Side-chain swaps in a minibinder against an Anaerococcus DUF3173 protein

The target is a DUF3173 domain-containing protein from Anaerococcus. Its binding site spans helices and loops, with a hydrophobic patch bordered by polar side chains and lysines.

Target sequence: MEKGGLRLNFVTKNELIEIGFKEHQAVTIIQQAKKNLVKEGYPFYNNRRLGTVPMSSVEKIIGVPLVISNKGEENEQN

Starting binder, 69 residues: SNAEIRAKILYQIFIDKIWERILKNLIAEVKAELAAAGKGREALEKELKALQEDLRDTEREIRELERLL

Backbone model:
């Protein structure tokens, strides 16, 4: 009974900013993820305009799981 | 509350520690590229200098945040 498990999570710099990185840090992380993906054989990511990468590629760089709530951020932001 | 402030400081230190590690890895990568480079050396040296400055600033920020705990 599983359902197909094809759900891939993707992230942009915005998700990184939300968890606490500054904008330039988030941009750098996304750029490094794209660079790594090209080295891994995915030339699709050799594209300056592309700002969305797989979450797993970002997690490899930051060394921790990304916890991005699709809602649950009870948020108040301050 | 003081607990809320302390939690925010700890979280910011956590983020800064992640960024610090990323910078150290990027610096090592640029240094390796410089050791191999014939062309593009000037751009790599500029990038290395900027990364090292960011690392120094990040380490300073971590120390300042730790003083607030």
């Amino acid at each position: 009974m599983e359902k197909g498990g094809l759900r891939l999570n993707f992230v942009t710099k915005n998700e990184l900013i939300e968890i606490g990185f500054k904008e330039h840090q988030a941009v750098t992380i996304i750029q490094q993820a794209k660079k790594n993906l090209v080295k891994e054989g995915y030339p699709f990511y050799n594209n300056r305009r592309l700002g969305t990468v797989p979450m797993s590629s970002v997690e490899k760089i930051i060394g921790v799981p990304l916890v991005i709530s699709n809602k649950g951020e009870e948020n108040e932001q301050n | 509350s003081n607990a809320e402030i302390r939690a925010k400081i700890l979280y910011q230190i956590f983020i800064d520690k992640i960024w610090e590690r990323i910078l150290k890895n990027l610096i090592a990568e640029v240094k390796a590229e410089l050791a191999a480079a014939g062309k593009g050396r000037e751009a790599l040296e500029k990038e290395l200098k900027a990364l090292q400055e960011d690392l120094r600033d990040t380490e300073r920020e971590i120390r300042e945040l730790e003083r607030l705990l």

All structures and binding effects here are computed predictions, not experimental results. Each step applies swaps to the running best binder, initially the starting design.

Would Lys8 to Ala with Asp54 to Pro hurt the binder's grip? Lys8, in helix 1, has no steady target contact; Asp54, in helix 2, hydrogen-bonds to target His24. Yes, predicted binding is far weaker. Neither new residue engages the target, and salt bridges to target Lys22 and Lys35 disappear. Proline probably distorts helix 2.

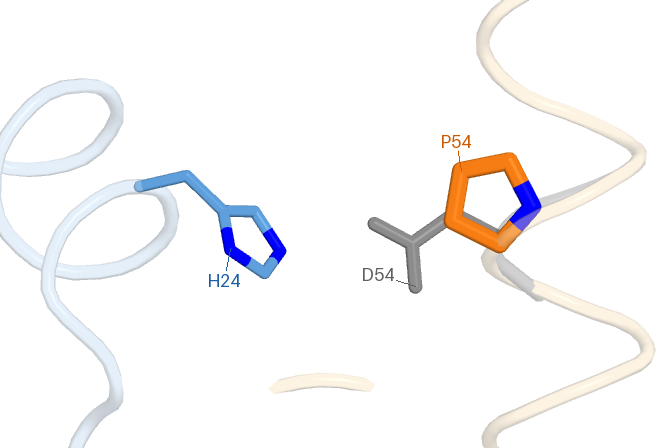
Asp54 to Pro beside target His24, with the old side chain gray, the new one orange and target residues blue. In every panel, a dashed line is a polar contact in that particular model; the text follows the consensus of the predictions, so the two can differ.

Weaker or stronger: the binder with Tyr11 to Phe and Trp19 to Ser? In helix 1, Tyr11 rests on target Ile19 and hydrogen-bonds to its backbone, while Trp19 covers target Gln25, Thr28 and Ile29. Much weaker, by prediction. No reliable bound arrangement emerges, so the lost hydroxyl and large ring are only suspects.

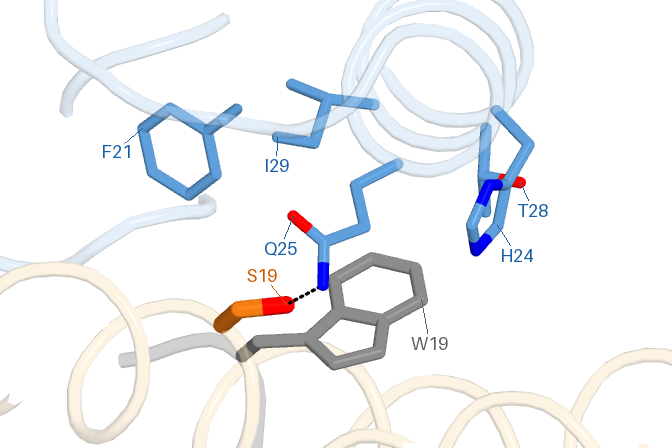
Trp19 to Ser, with target Gln25, Thr28 and Ile29.

How does Ile15 to Met with Ile22 to Pro compare with the running best? In helix 1, Ile15 meets target Gly20 and Phe21, and Ile22 nestles among target Ile29, Ile61 and Ile62. Computed binding is far weaker. The binder cannot be placed with confidence, plausibly because proline disrupts its main contact helix.

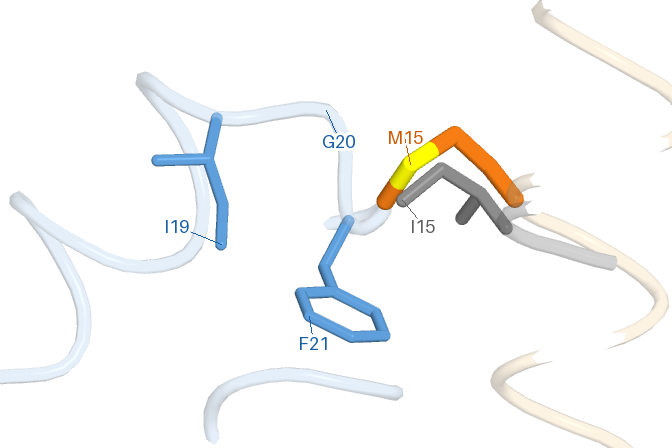
Ile15 to Met, with target Gly20 and Phe21.

With Ile15 to Leu and Arg21 to Leu, would the binder hold more firmly? Ile15 lies against target Gly20 and Phe21; Arg21 hydrogen-bonds to the backbone of target Ile61 and Ile62. No, far less firmly in the model. Leu15 keeps the same partners, but Leu21 loses contact and nearby packing thins. Leucine's inability to replace arginine's hydrogen bonds likely contributes.

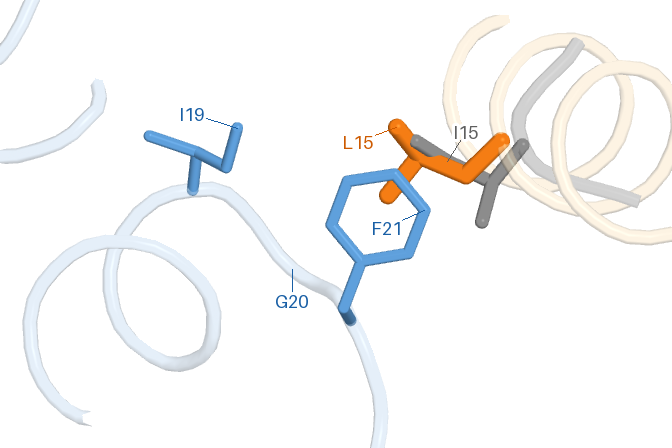
Ile15 to Leu, with target Gly20 and Phe21.

Is Tyr11 to Phe with Asp54 to Pro neutral? The old residues hydrogen-bond to target Ile19 and His24, respectively. No, it is predicted to be very detrimental. Phe11 still touches target Ile19 but lacks the bonding hydroxyl, while Pro54 loses contact and may bend its helix.

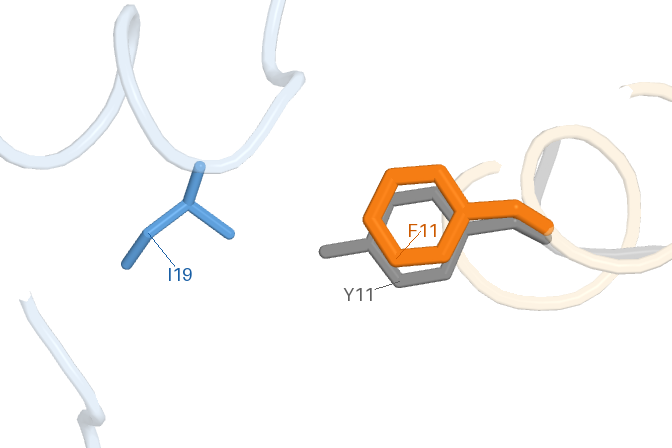
Tyr11 to Phe, with target Ile19.

Does the binder attach better after Leu26 to Ile and Glu47 to Lys? Leu26, in helix 1, leans on target Gln32; Glu47, in helix 2, has no lasting partner. Yes, predicted attachment improves, and this becomes the running best. Ile26 grazes target Thr28 and Gln32, and binder Glu29 gains a hydrogen bond to that glutamine. This may outweigh placing Lys47 near the like-charged target Lys35, though neither swap is tested alone.

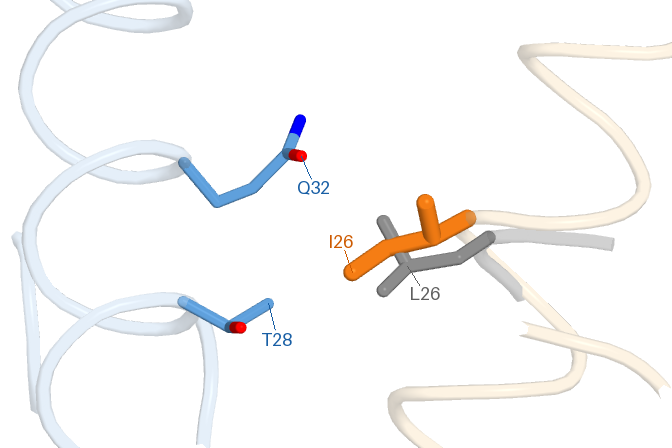
Leu26 to Ile, with target Thr28 and Gln32.

Would Glu29 to Asp with Glu61 to Lys hurt the grip? Glu29, in helix 1, bonds to target Gln32, Lys35 and Lys39; Glu61, in helix 2, forms a salt bridge with target Lys22. Yes, modelled binding drops sharply. Both positions lose their partners, probably because aspartate is too short and lysine has the opposite charge.

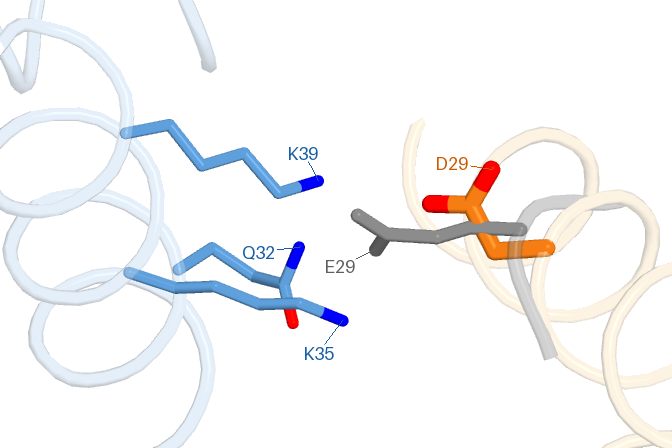
Glu29 to Asp, with target Gln32, Lys35 and Lys39.

Weaker or stronger: Ile22 to Leu with Asp54 to His? Ile22 contacts target Ile29, Ile61 and Ile62, and Asp54 bonds to target His24. Far weaker, the prediction says. Leu22 loses target Ile62, suggesting that side-chain branching matters in this patch, and His54 finds no steady partner.

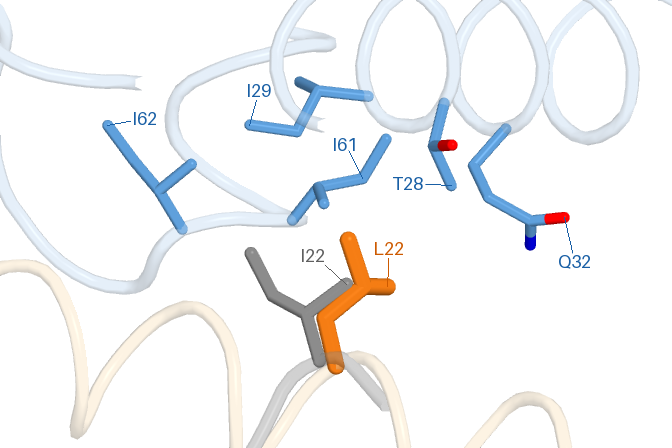
Ile22 to Leu, with target Ile29, Ile61 and Ile62.

How does Ile15 to Leu with Asp54 to Gln compare with the running best? Ile15 touches target Gly20 and Phe21, and Asp54 bonds to target His24. It is expected to bind much more weakly. Leu15 retains its neighbors, Gln54 only brushes the histidine, and binder Trp19 slips off target Ile29. These modest shifts do not explain so large a loss.

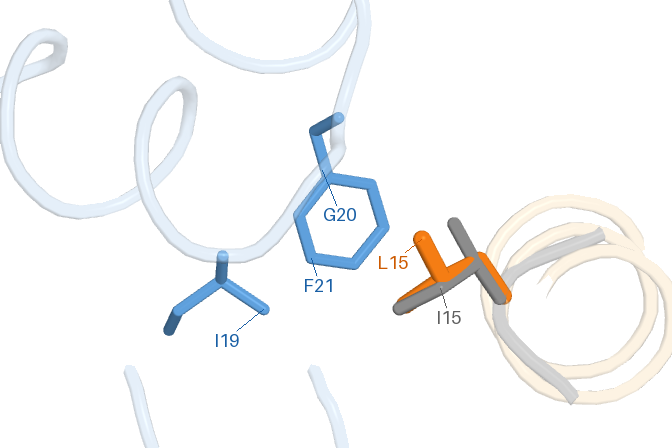
Ile15 to Leu, with target Ile19, Gly20 and Phe21.

Given Ile26 to Glu and Asp54 to Asn, would the binder hold more firmly? Ile26 skims target Thr28 and Gln32; Asp54 bonds to target His24. No, the computed hold is far looser. Asn54 hardly reaches the histidine. Glu26 hydrogen-bonds to target Gln32 while binder Glu29 loses that bond, suggesting competition, and binder Glu33 loses its bridge to target Lys35.

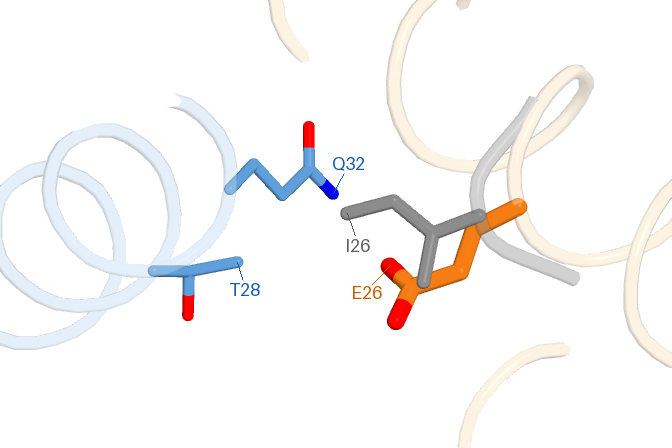
Ile26 to Glu, with target Thr28 and Gln32.

Is Lys49 to Arg with Asp54 to Met neutral? In helix 2, Lys49 has no stable target contact, while Asp54 bonds to target His24. No, it is predicted to be beneficial, and both swaps join the running best. Arg49 has no steady partner and Met54 only grazes the histidine, so that hydrogen bond appears dispensable. Binder Glu29 gains packing against target Lys35 as binder Trp19 leaves target Ile29. The contacts do not clearly explain the gain.

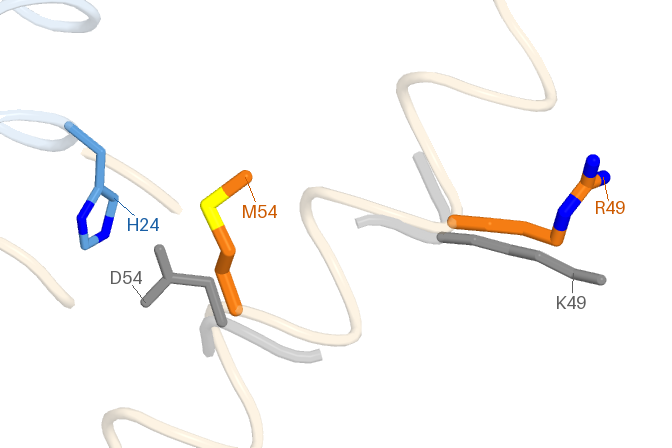
Asp54 to Met and Lys49 to Arg, with target His24.

Would Tyr11 to His with Glu29 to Arg hurt the grip? Tyr11 holds target Ile19; Glu29 engages target Gln32, Lys35 and Lys39. Yes, severely, by prediction. Hydrogen bonding survives at both positions, but His11 loses the packing and Arg29 the salt bridges. The target lysines probably repel arginine.

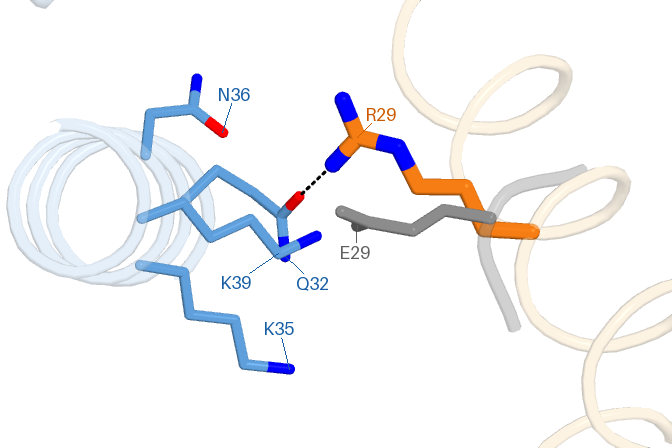
Glu29 to Arg, with target Gln32, Lys35 and Lys39.

Weaker or stronger: Ile18 to Leu with Trp19 to His? In helix 1, Ile18 sits against target Phe21, Ile62 and Val64, and Trp19 against target Gln25 and Thr28. Much weaker in the model. Leu18 loses target Ile62, and His19 hydrogen-bonds to target Gln25 but leaves Thr28. The new bond seemingly cannot repay the lost packing.

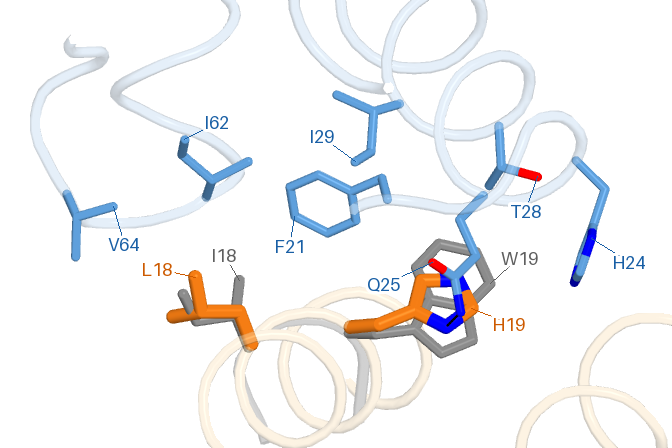
Trp19 to His and Ile18 to Leu, with target Phe21, Gln25, Thr28 and Ile62.

How does Glu29 to Lys with Glu33 to Arg compare with the running best? Both helix 1 glutamates pair with target Lys35, and Glu29 also reaches target Gln32 and Lys39. Predicted binding is far weaker. Lys29 merely brushes target Gln32 and Asn36, and Arg33 loses contact, consistent with repulsion replacing attraction.

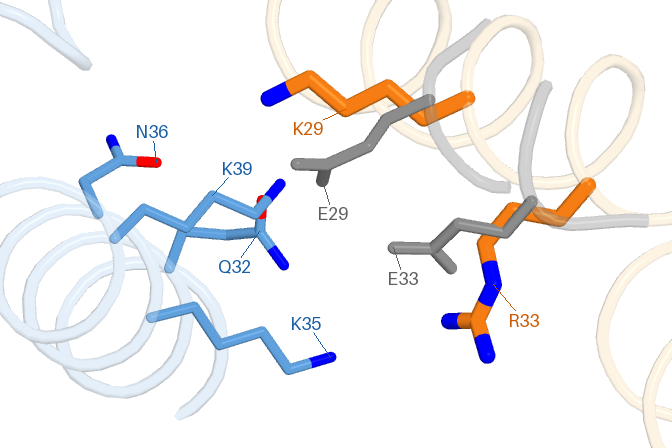
Glu29 to Lys and Glu33 to Arg, with target Gln32, Lys35 and Lys39.

With Lys47 to Gln and Glu61 to Trp, would the binder hold more firmly? Lys47 sits near target Lys35, and Glu61 pairs with target Lys22. No, the predicted hold is about the same, so the running best stays. Neither new residue keeps a target contact. Either the bridge matters little or relief from repulsion offsets its loss.

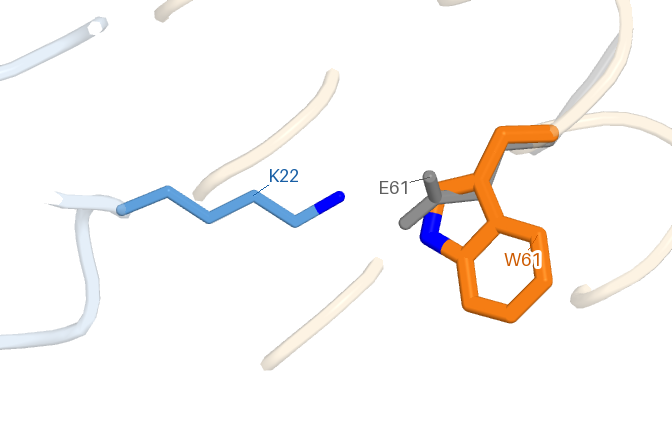
Glu61 to Trp, with target Lys22.

Is Ile15 to Trp with Trp19 to His neutral? Ile15 rests on target Phe21, and Trp19 on target Gln25 and Thr28. No, it is computed to be highly detrimental. There is no trustworthy complex to inspect, but crowding at binder position 15 and lost surface at 19 are plausible causes.

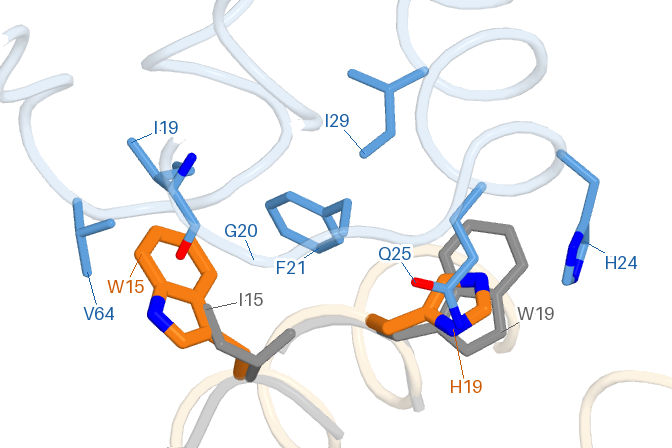
Trp19 to His and Ile15 to Trp laid onto the earlier design's pose, with target Phe21 and Gln25.

Does the binder attach better after Ile18 to Asn and Arg21 to Met? Ile18 contacts target Phe21, Ile62 and Val64; Arg21 bonds to the backbone of target Ile62. No, predicted attachment is far poorer. Asn18 bonds to that backbone but loses target Phe21 and Val64, and Met21 disengages. A small polar residue probably covers this hydrophobic patch poorly, and methionine cannot supply arginine's bond.

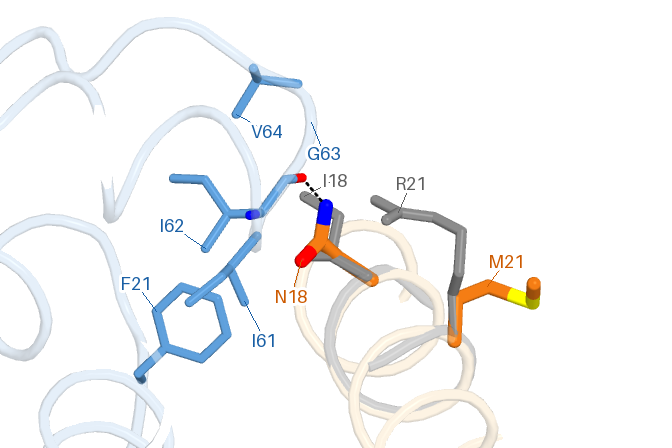
Ile18 to Asn and Arg21 to Met, with target Phe21, Ile62 and Val64.

Would Ile22 to Phe with Glu61 to Gln hurt the grip? Ile22 fits among target Ile29, Ile61 and Ile62, and Glu61 pairs with target Lys22. Yes, expected binding falls steeply. Phe22 gains target Thr28 and Gln32 but loses Ile62, while Gln61 scarcely meets the lysine. The ring may fit poorly despite its wider reach.

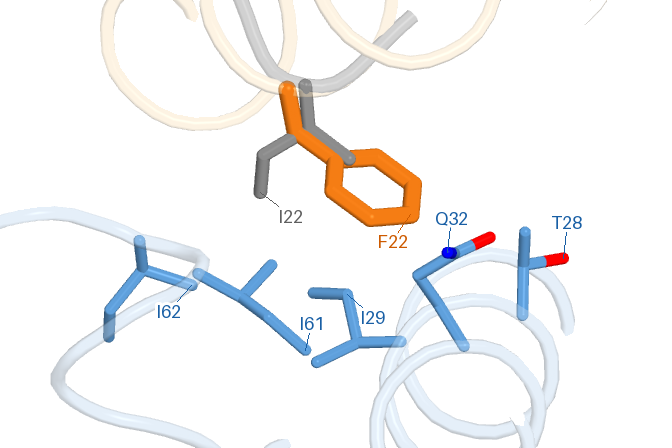
Ile22 to Phe, with target Thr28, Ile29, Gln32, Ile61 and Ile62.

Weaker or stronger: Tyr11 to Phe with Glu29 to Trp? Tyr11 bonds to the backbone of target Ile19, and Glu29 to target Gln32, Lys35 and Lys39. Far weaker, as modelled. Phe11 lies on target Ile19 and Trp29 on target Gln32 and Lys39, but packing apparently cannot replace the hydrogen bonds and salt bridges.

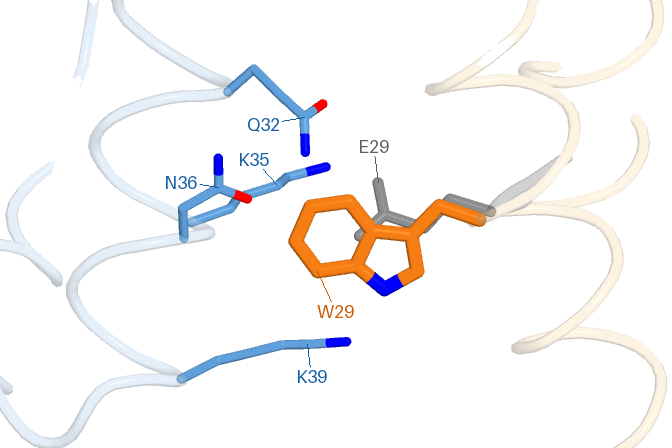
Glu29 to Trp, with target Gln32, Lys35 and Lys39.

The best design overall carries Leu26 to Ile, Glu47 to Lys, Lys49 to Arg and Asp54 to Met. It is predicted to bind far better than the start, with a confidently modelled interface.

Final sequence: SNAEIRAKILYQIFIDKIWERILKNIIAEVKAELAAAGKGREALEKKLRALQEMLRDTEREIRELERLL

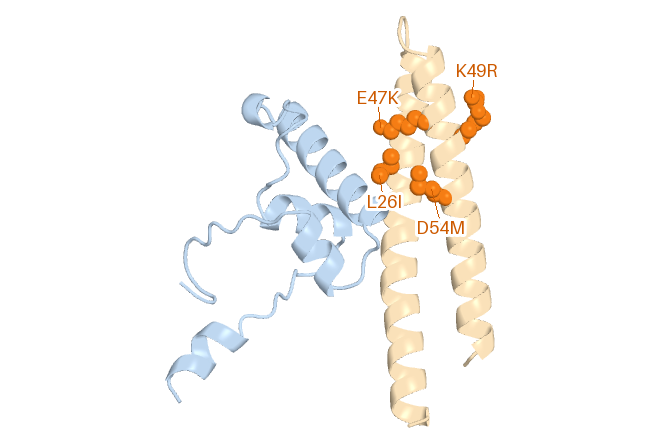
The final complex, with the target pale blue, the binder pale orange and side chains that differ from the start as orange spheres.

What does this target want from a binder? Because swaps come in pairs, individual preferences are inferences. The predictions favor an interface carried by helix 1, with binder Ile15, Ile18 and Ile22 fitted to the hydrophobic patch around target Phe21, Ile29 and Ile62, and the broad ring of binder Trp19 over target Gln25 and Thr28. They also favor binder Tyr11 and Arg21 for hydrogen bonds to the target backbone, and the long acidic side chains of binder Glu29 and Glu33 facing the target's Lys35 and Lys39 region. Binder Ile26 and Met54 each belong to a favorable pair, and the salt bridge from binder Glu61 may be expendable.

The predictions disfavor proline within the binder's helices, reshaped side chains at its positions 15, 18 and 22 (even leucine), smaller residues at 19, and shortening or reversing the acidic side chains that face target Lys35 and Lys39.